The target is the HicA toxin of a Roseococcus toxin-antitoxin system.

Target sequence: MNHRHRKVLHGIFSHPLNHNLDPRAVEHVLEELGAELSHTGHGALAVKLGEERGSFHLGSGSVGGDEVMRLRKLIAAAGVEPERDYPL

Starting binder sequence: SNPRAVRLAREVARALRAGASMSEVNRLRLKVKAALRKLEDERLRRRLTDIISEGPPDDSPRNRRAGLEGAEEVARIVEAQ

Folding the sequences together gives this model.
């Protein structure tokens, strides 16, 4: 994972909540983490990351705050720790 | 005994040897990390988790070889437990 995408991953976990996350960059980060992705229609993205599963509407502008919180939960539950596993 | 972690670590090594994408390799690495959670020795678990991880952002043949050697090392260490 390159430095740009590592910054996006760290941005998912930033405090205060980041309202400027690009949905396409987030999708690429998920893929590079090893997620299995499926577009299920109507803007829904099915994600399997390790043993964790979720469905997300990442949108077209920036990722909404509720979706960012749900992404944090999925990524952390899958055993990814951004500072440990993907240092900047 | 942790035969699942051994098998999965060997799958990571095979995927790296075969030139698999970093996405596919990282998918397998997550399975290894999940299997390593069975280890009660926290220091060993952290060490093995670090060894199996992607490492620095450099997709060179040297870093792919280091990743392959690390996955084989994880398999050897866990099998010896």
């Amino acid at each position: 994972m390159n430095h740009r995408h590592r910054k996006v991953l760290h941005g998912i976990f930033s405090h205060p909540l980041n309202h400027n996350l690009d949905p396409r960059a987030v999708e690429h980060v998920l893929e590079e983490l090893g997620a299995e992705l499926s577009h299920t229609g109507h803007g829904a993205l099915a994600v399997k990351l390790g043993e964790e599963r979720g469905s997300f509407h990442l949108g077209s502008g920036s990722v909404g705050g509720d979706e960012v919180m749900r992404l944090r939960k999925l990524i952390a539950a899958a055993g990814v720790e951004p500072e440990r596993d993907y240092p900047l | 005994s942790n035969p699942r972690a051994v098998r999965l670590a060997r799958e990571v090594a095979r995927a790296l040897r075969a030139g698999a994408s970093m996405s596919e390799v990282n998918r397998l690495r997550l399975k290894v990390k999940a299997a390593l959670r069975k280890l009660e020795d926290e220091r060993l678990r952290r060490r093995l988790t670090d060894i199996i991880s992607e490492g620095p952002p450099d997709d060179s043949p040297r870093n792919r070889r280091a990743g392959l050697e690390g996955a084989e090392e994880v398999a050897r260490i866990v099998e010896a437990q």

All structures and binding effects below come from computation rather than measurement.

## Step 1: R27F

The binder's R27, in helix 2, packs against the target's G34 and E36. How does R27F compare with the parent sequence in predicted binding?

It falls far behind. No reliable pose emerges, so its contacts are uncertain. A phenyl ring may be a poor substitute for a flexible, positive side chain beside a glutamate.

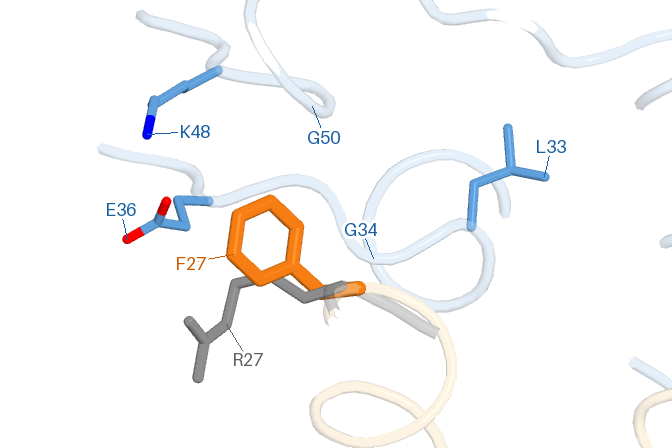
R27F, laid onto the parent pose near target G34 and E36, with the old side chain gray, the new one orange and target residues blue. These views use one predicted model apiece and draw its polar contacts as dashes; only those that persist from model to model count as bonds in the text.

## Step 2: N26S

N26, in binder helix 2, hydrogen-bonds to the backbone of target E32. Is N26S a predicted gain, a loss or neutral?

A loss. Serine instead touches target L33 and hydrogen-bonds to Y86, while binder R27 leaves target E36. It is probably too short to keep the original bond.

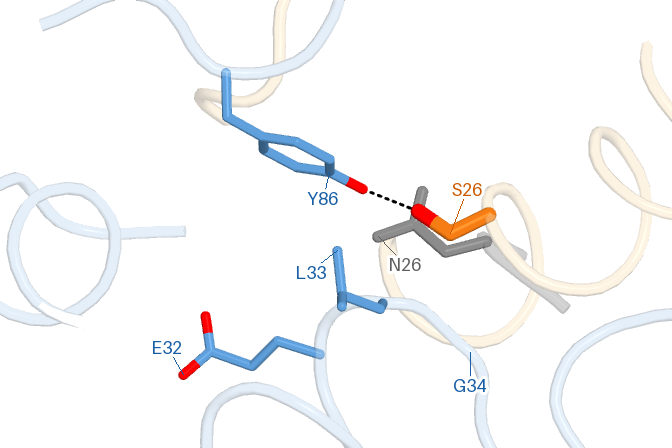
N26S beside target E32, L33 and Y86.

## Step 3: R37Y

Binder R37, in helix 2, only grazes target A77, A78 and G79. Does R37Y hurt predicted binding?

Yes, badly. Tyrosine finds no stable contact. The old contacts hardly explain so large an effect, though arginine's charge may suit the backbone carbonyls at the end of this target helix.

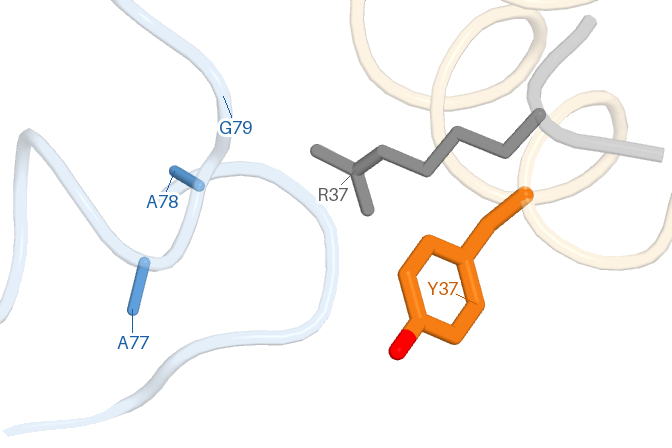
R37Y near target A77, A78 and G79.

## Step 4: T49A

T49, in binder helix 3, brushes target R84. Would you expect T49A to help the binder engage?

No, it is predicted to hinder engagement. Alanine still brushes R84, and binder D50 even gains a salt bridge to it. The contacts do not explain the loss.

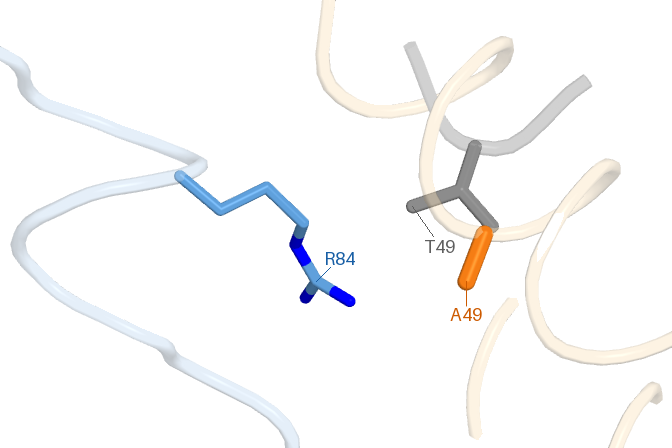
T49A near target R84.

## Step 5: L30V

Binder L30, in helix 2, rests against target L49 and G50. If L30V is introduced, is binding predicted to drop?

Yes, steeply, and the model cannot place the binder with confidence. Valine is hydrophobic too, but its shorter, branched shape may leave this patch unfilled.

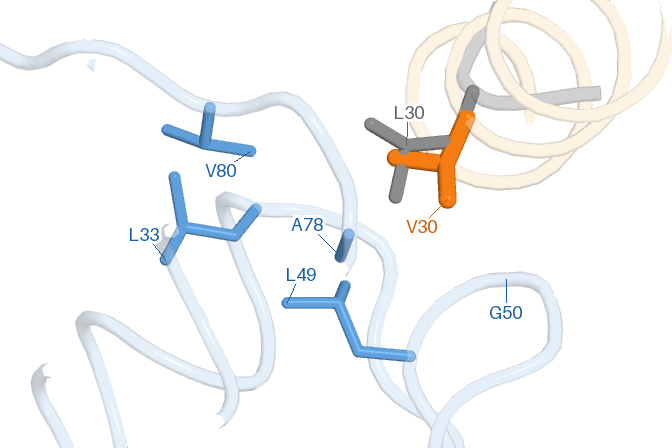
L30V among target L33, L49, G50, A78 and V80.

## Step 6: P56V

P56, in a binder loop, has only slight contact with target R6. What does P56V do to predicted affinity?

It raises it. Valine packs against target D85 and Y86, and salt bridges form from binder R4, D50 and D58 to target E51, R84 and R6, respectively. Removing proline's constraint may let the loop settle with a compact hydrophobic group against the tyrosine. P56V joins the parent sequence.

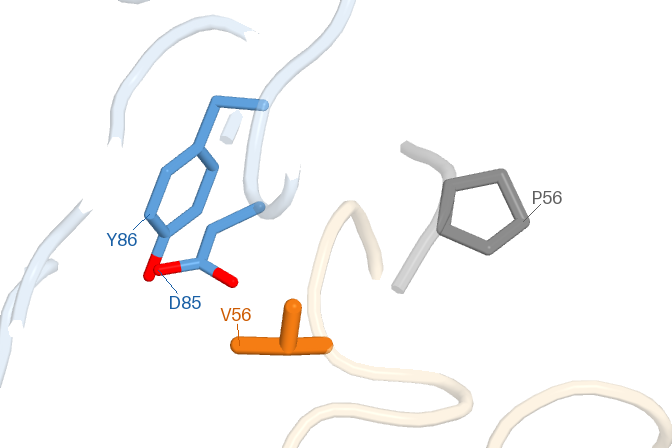
P56V beside target D85 and Y86, with the old binder laid onto the new pose.

## Step 7: R46H

Binder R46, in helix 3, forms a salt bridge with target E81 but also lies near the positive R84. Where does R46H stand against the parent sequence?

Roughly level in predicted binding. Histidine makes no lasting contact, so losing an attraction and a repulsion together may cancel out. The parent keeps R46.

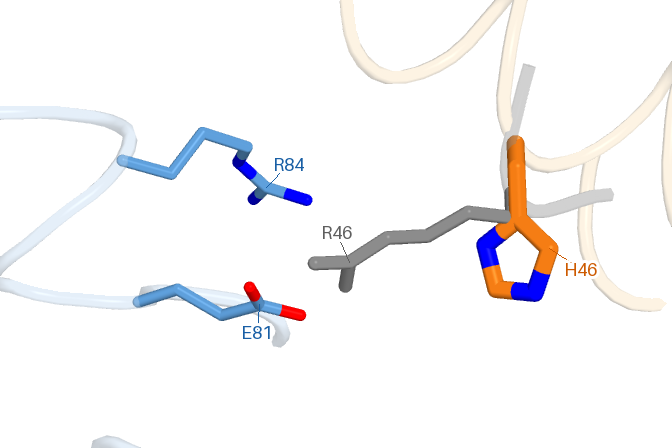
R46H near target E81 and R84.

## Step 8: K33Y

Binder K33, in helix 2, hydrogen-bonds to the target's G79 backbone and forms a salt bridge with D85, close to the like-charged R84. Does K33Y count as a gain, a loss or neutral?

A large predicted loss. Tyrosine packs on G79 and hydrogen-bonds to D85, but the bridges from binder R4 and D50 disappear. A neutral hydrogen bond apparently cannot replace lysine's charge pairing and backbone bond.

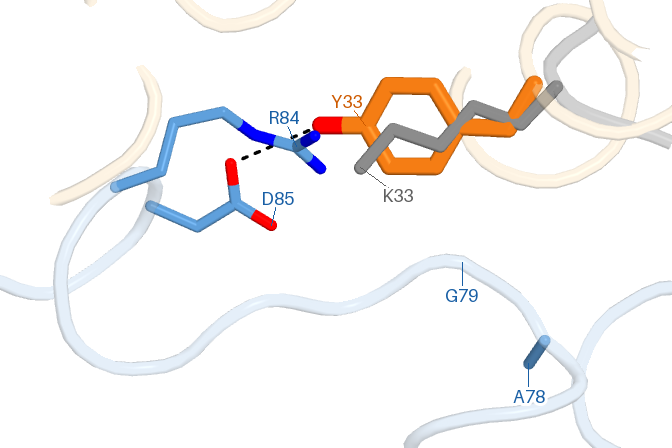
K33Y beside target G79, R84 and D85.

## Step 9: L30F

Binder L30 lies against target L49 and G50. Is L30F expected to harm binding?

Yes, severely. Phenylalanine keeps both contacts and reaches target A78, but binder R4, K33 and V56 lose contacts with target E51, G79 and D85, respectively. The ring may prop the surfaces apart. Together with valine's result, this suggests a close size requirement.

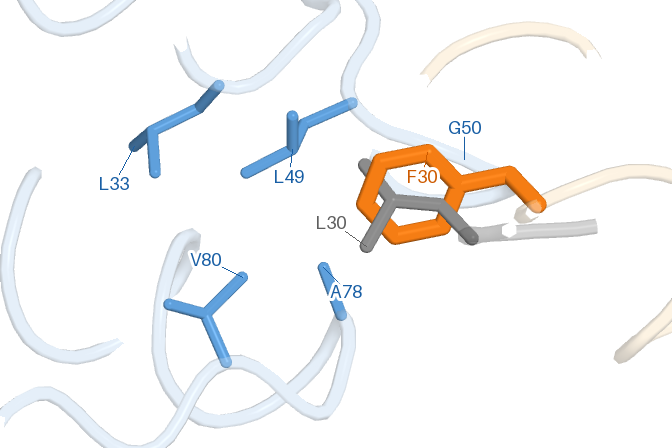
L30F among target L49, G50 and A78.

## Step 10: R37F

In the current parent, binder R37 lightly touches target A77. Should R37F help the binder engage?

No, predicted engagement is much poorer. Phenylalanine holds no steady contact, and binder R4 loses target E51. Both aromatic replacements fare badly, hinting that arginine's charge or flexibility matters more than its light contact suggests.

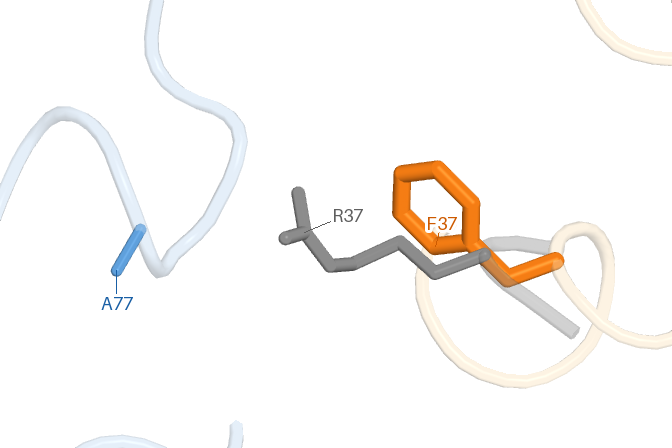
R37F near target A77.

## Step 11: N26H

Binder N26 hydrogen-bonds to the target's E32 backbone. With N26H in place, is binding predicted to fall?

Yes, sharply. Histidine preserves the bond, but binder A34 no longer packs on target E51. The bulkier ring may disturb how helix 2 sits, so asparagine seems to offer the right reach without crowding.

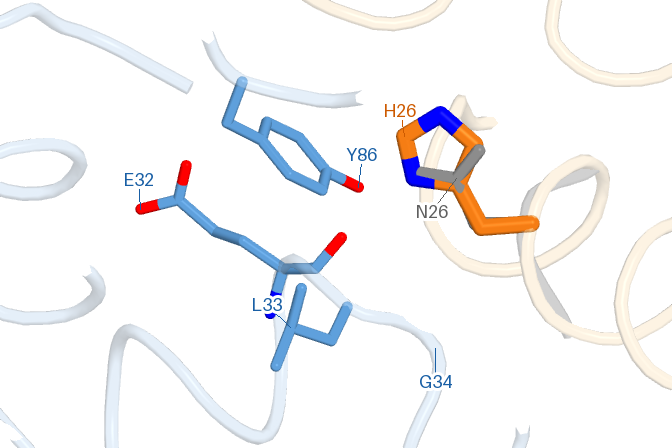
N26H beside target E32, L33 and Y86.

## Step 12: V56F

The binder's loop residue V56 packs on target D85 and Y86. What happens to predicted affinity with V56F?

It decreases. Phenylalanine has no consistent contact, and the bridge from binder R4 to target E51 is lost. The ring is probably too large to sit where valine does.

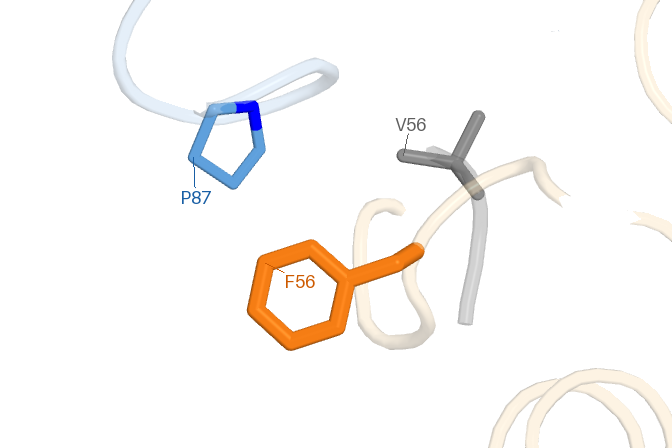
V56F near target P87, with the old binder laid onto the new pose.

## Step 13: R27E

Binder R27 lies along target G34 and E36. How does R27E stack up against the parent sequence?

Far behind it in predicted binding. Glutamate touches the same residues but puts a negative charge beside E36, making repulsion the likely cause. Phenylalanine also fares badly, so avoiding repulsion seems insufficient, and positive charge is probably preferred.

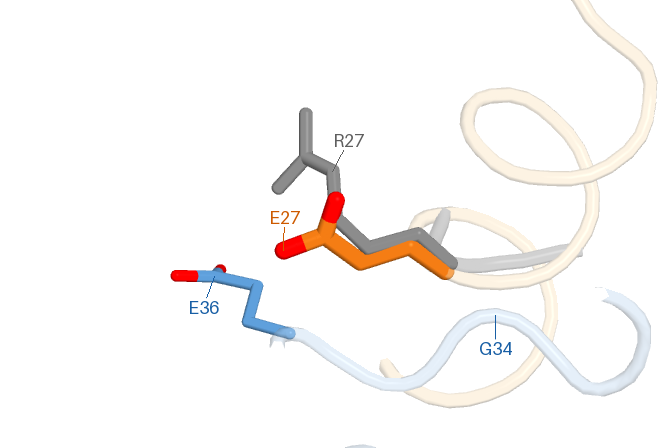
R27E beside target G34 and E36.

## Step 14: S23D

S23, in binder helix 2, hydrogen-bonds to the backbone of target E31. Is S23D predicted to be a gain, a loss or neutral?

A large loss. The pose shifts, with aspartate packing on target M1, hydrogen-bonding to its backbone and pairing with R6. Binder N26 moves from target E32 to D85, and R27 from E36 to E32 and L33, while binder R4 loses its bridge. Aspartate lacks serine's hydrogen-bond donor and brings negative charge toward an acidic stretch, which may drive the rearrangement.

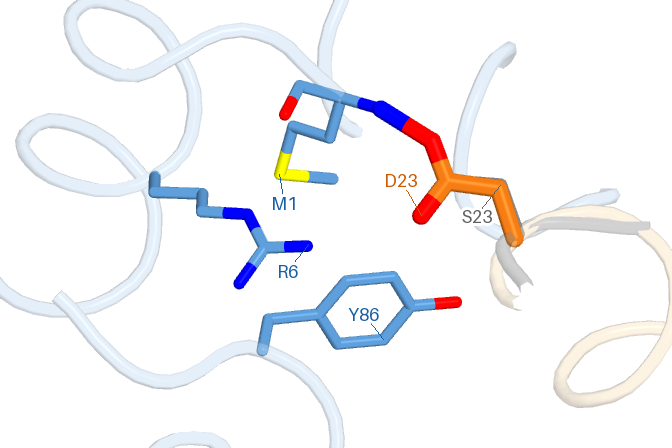
S23D near target M1 and R6, with the old binder laid onto the new pose.

## Step 15: L30Q

Binder L30 covers target L49 and G50. Does L30Q weaken binding in the model?

Yes, greatly, and no trustworthy pose is found. Glutamine is near leucine in size, but its polar amide probably suits this nonpolar patch poorly.

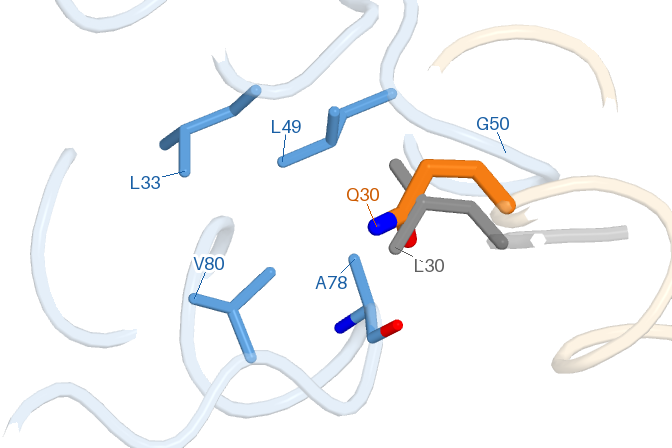
L30Q among target L33, L49, G50, A78 and V80.

## Step 16: P57S

P57, in the binder loop, shares a backbone-to-backbone hydrogen bond with target M1. Would you expect P57S to aid engagement?

Yes, it is predicted to help. Serine keeps that bond, binder S53 gains a hydrogen bond to target R84, and binder D58 gains one to the M1 backbone, although binder R4 loses target E51. Since the gains fall on neighbors, a freer backbone is the likely reason. P57S is carried forward.

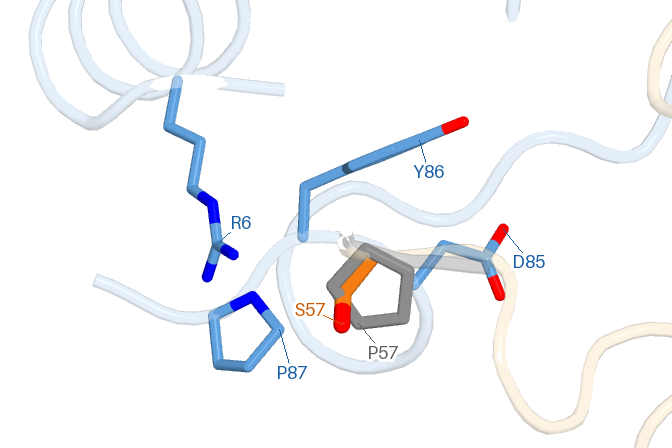
P57S near target R6, D85, Y86 and P87.

## The resulting design

The best design combines P56V and P57S. Its predicted binding is far better than the starting binder's, and its interface is modelled with confidence.

Final binder sequence: SNPRAVRLAREVARALRAGASMSEVNRLRLKVKAALRKLEDERLRRRLTDIISEGVSDDSPRNRRAGLEGAEEVARIVEAQ

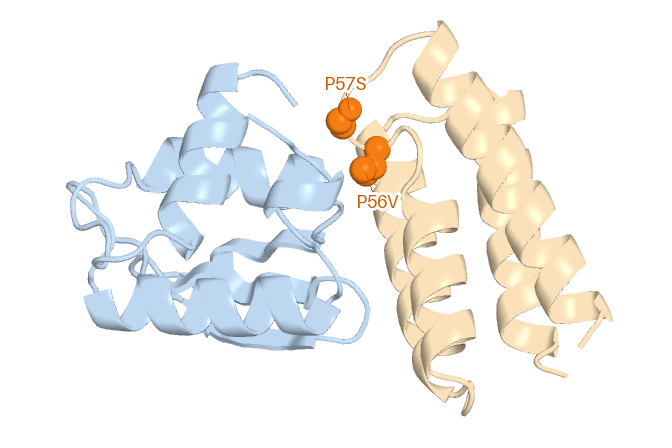
The final complex, with the target pale blue, the binder pale orange and the side chains that differ from the start as orange spheres.

## What this target wants

The predictions favor keeping the contact face of binder helix 2. That means a small hydrogen-bond donor at 23 for the target's E31 backbone, asparagine at 26 for the E32 backbone, arginine at 27 beside E36, leucine at 30 against L49 and G50, and lysine at 33 for G79 and D85. Arginine is also favored at 37, where in the final model it hydrogen-bonds to the target's A77 and A78 backbone.

In the binder loop, they favor a compact hydrophobic residue at 56 against target D85 and Y86, and serine over proline at 57, with D58 reaching target M1 and R6. In helix 3, binder D50 and S53 engage target R84, threonine does better than alanine at 49, and position 46 tolerates histidine.

The predictions argue against aromatic rings at binder positions 26, 27, 30, 33, 37 and 56, negative charge at 23 or 27, a shorter side chain at 26, and a smaller or polar one at 30. New contacts alone are a poor guide, since several variants gain them and still lose predicted affinity.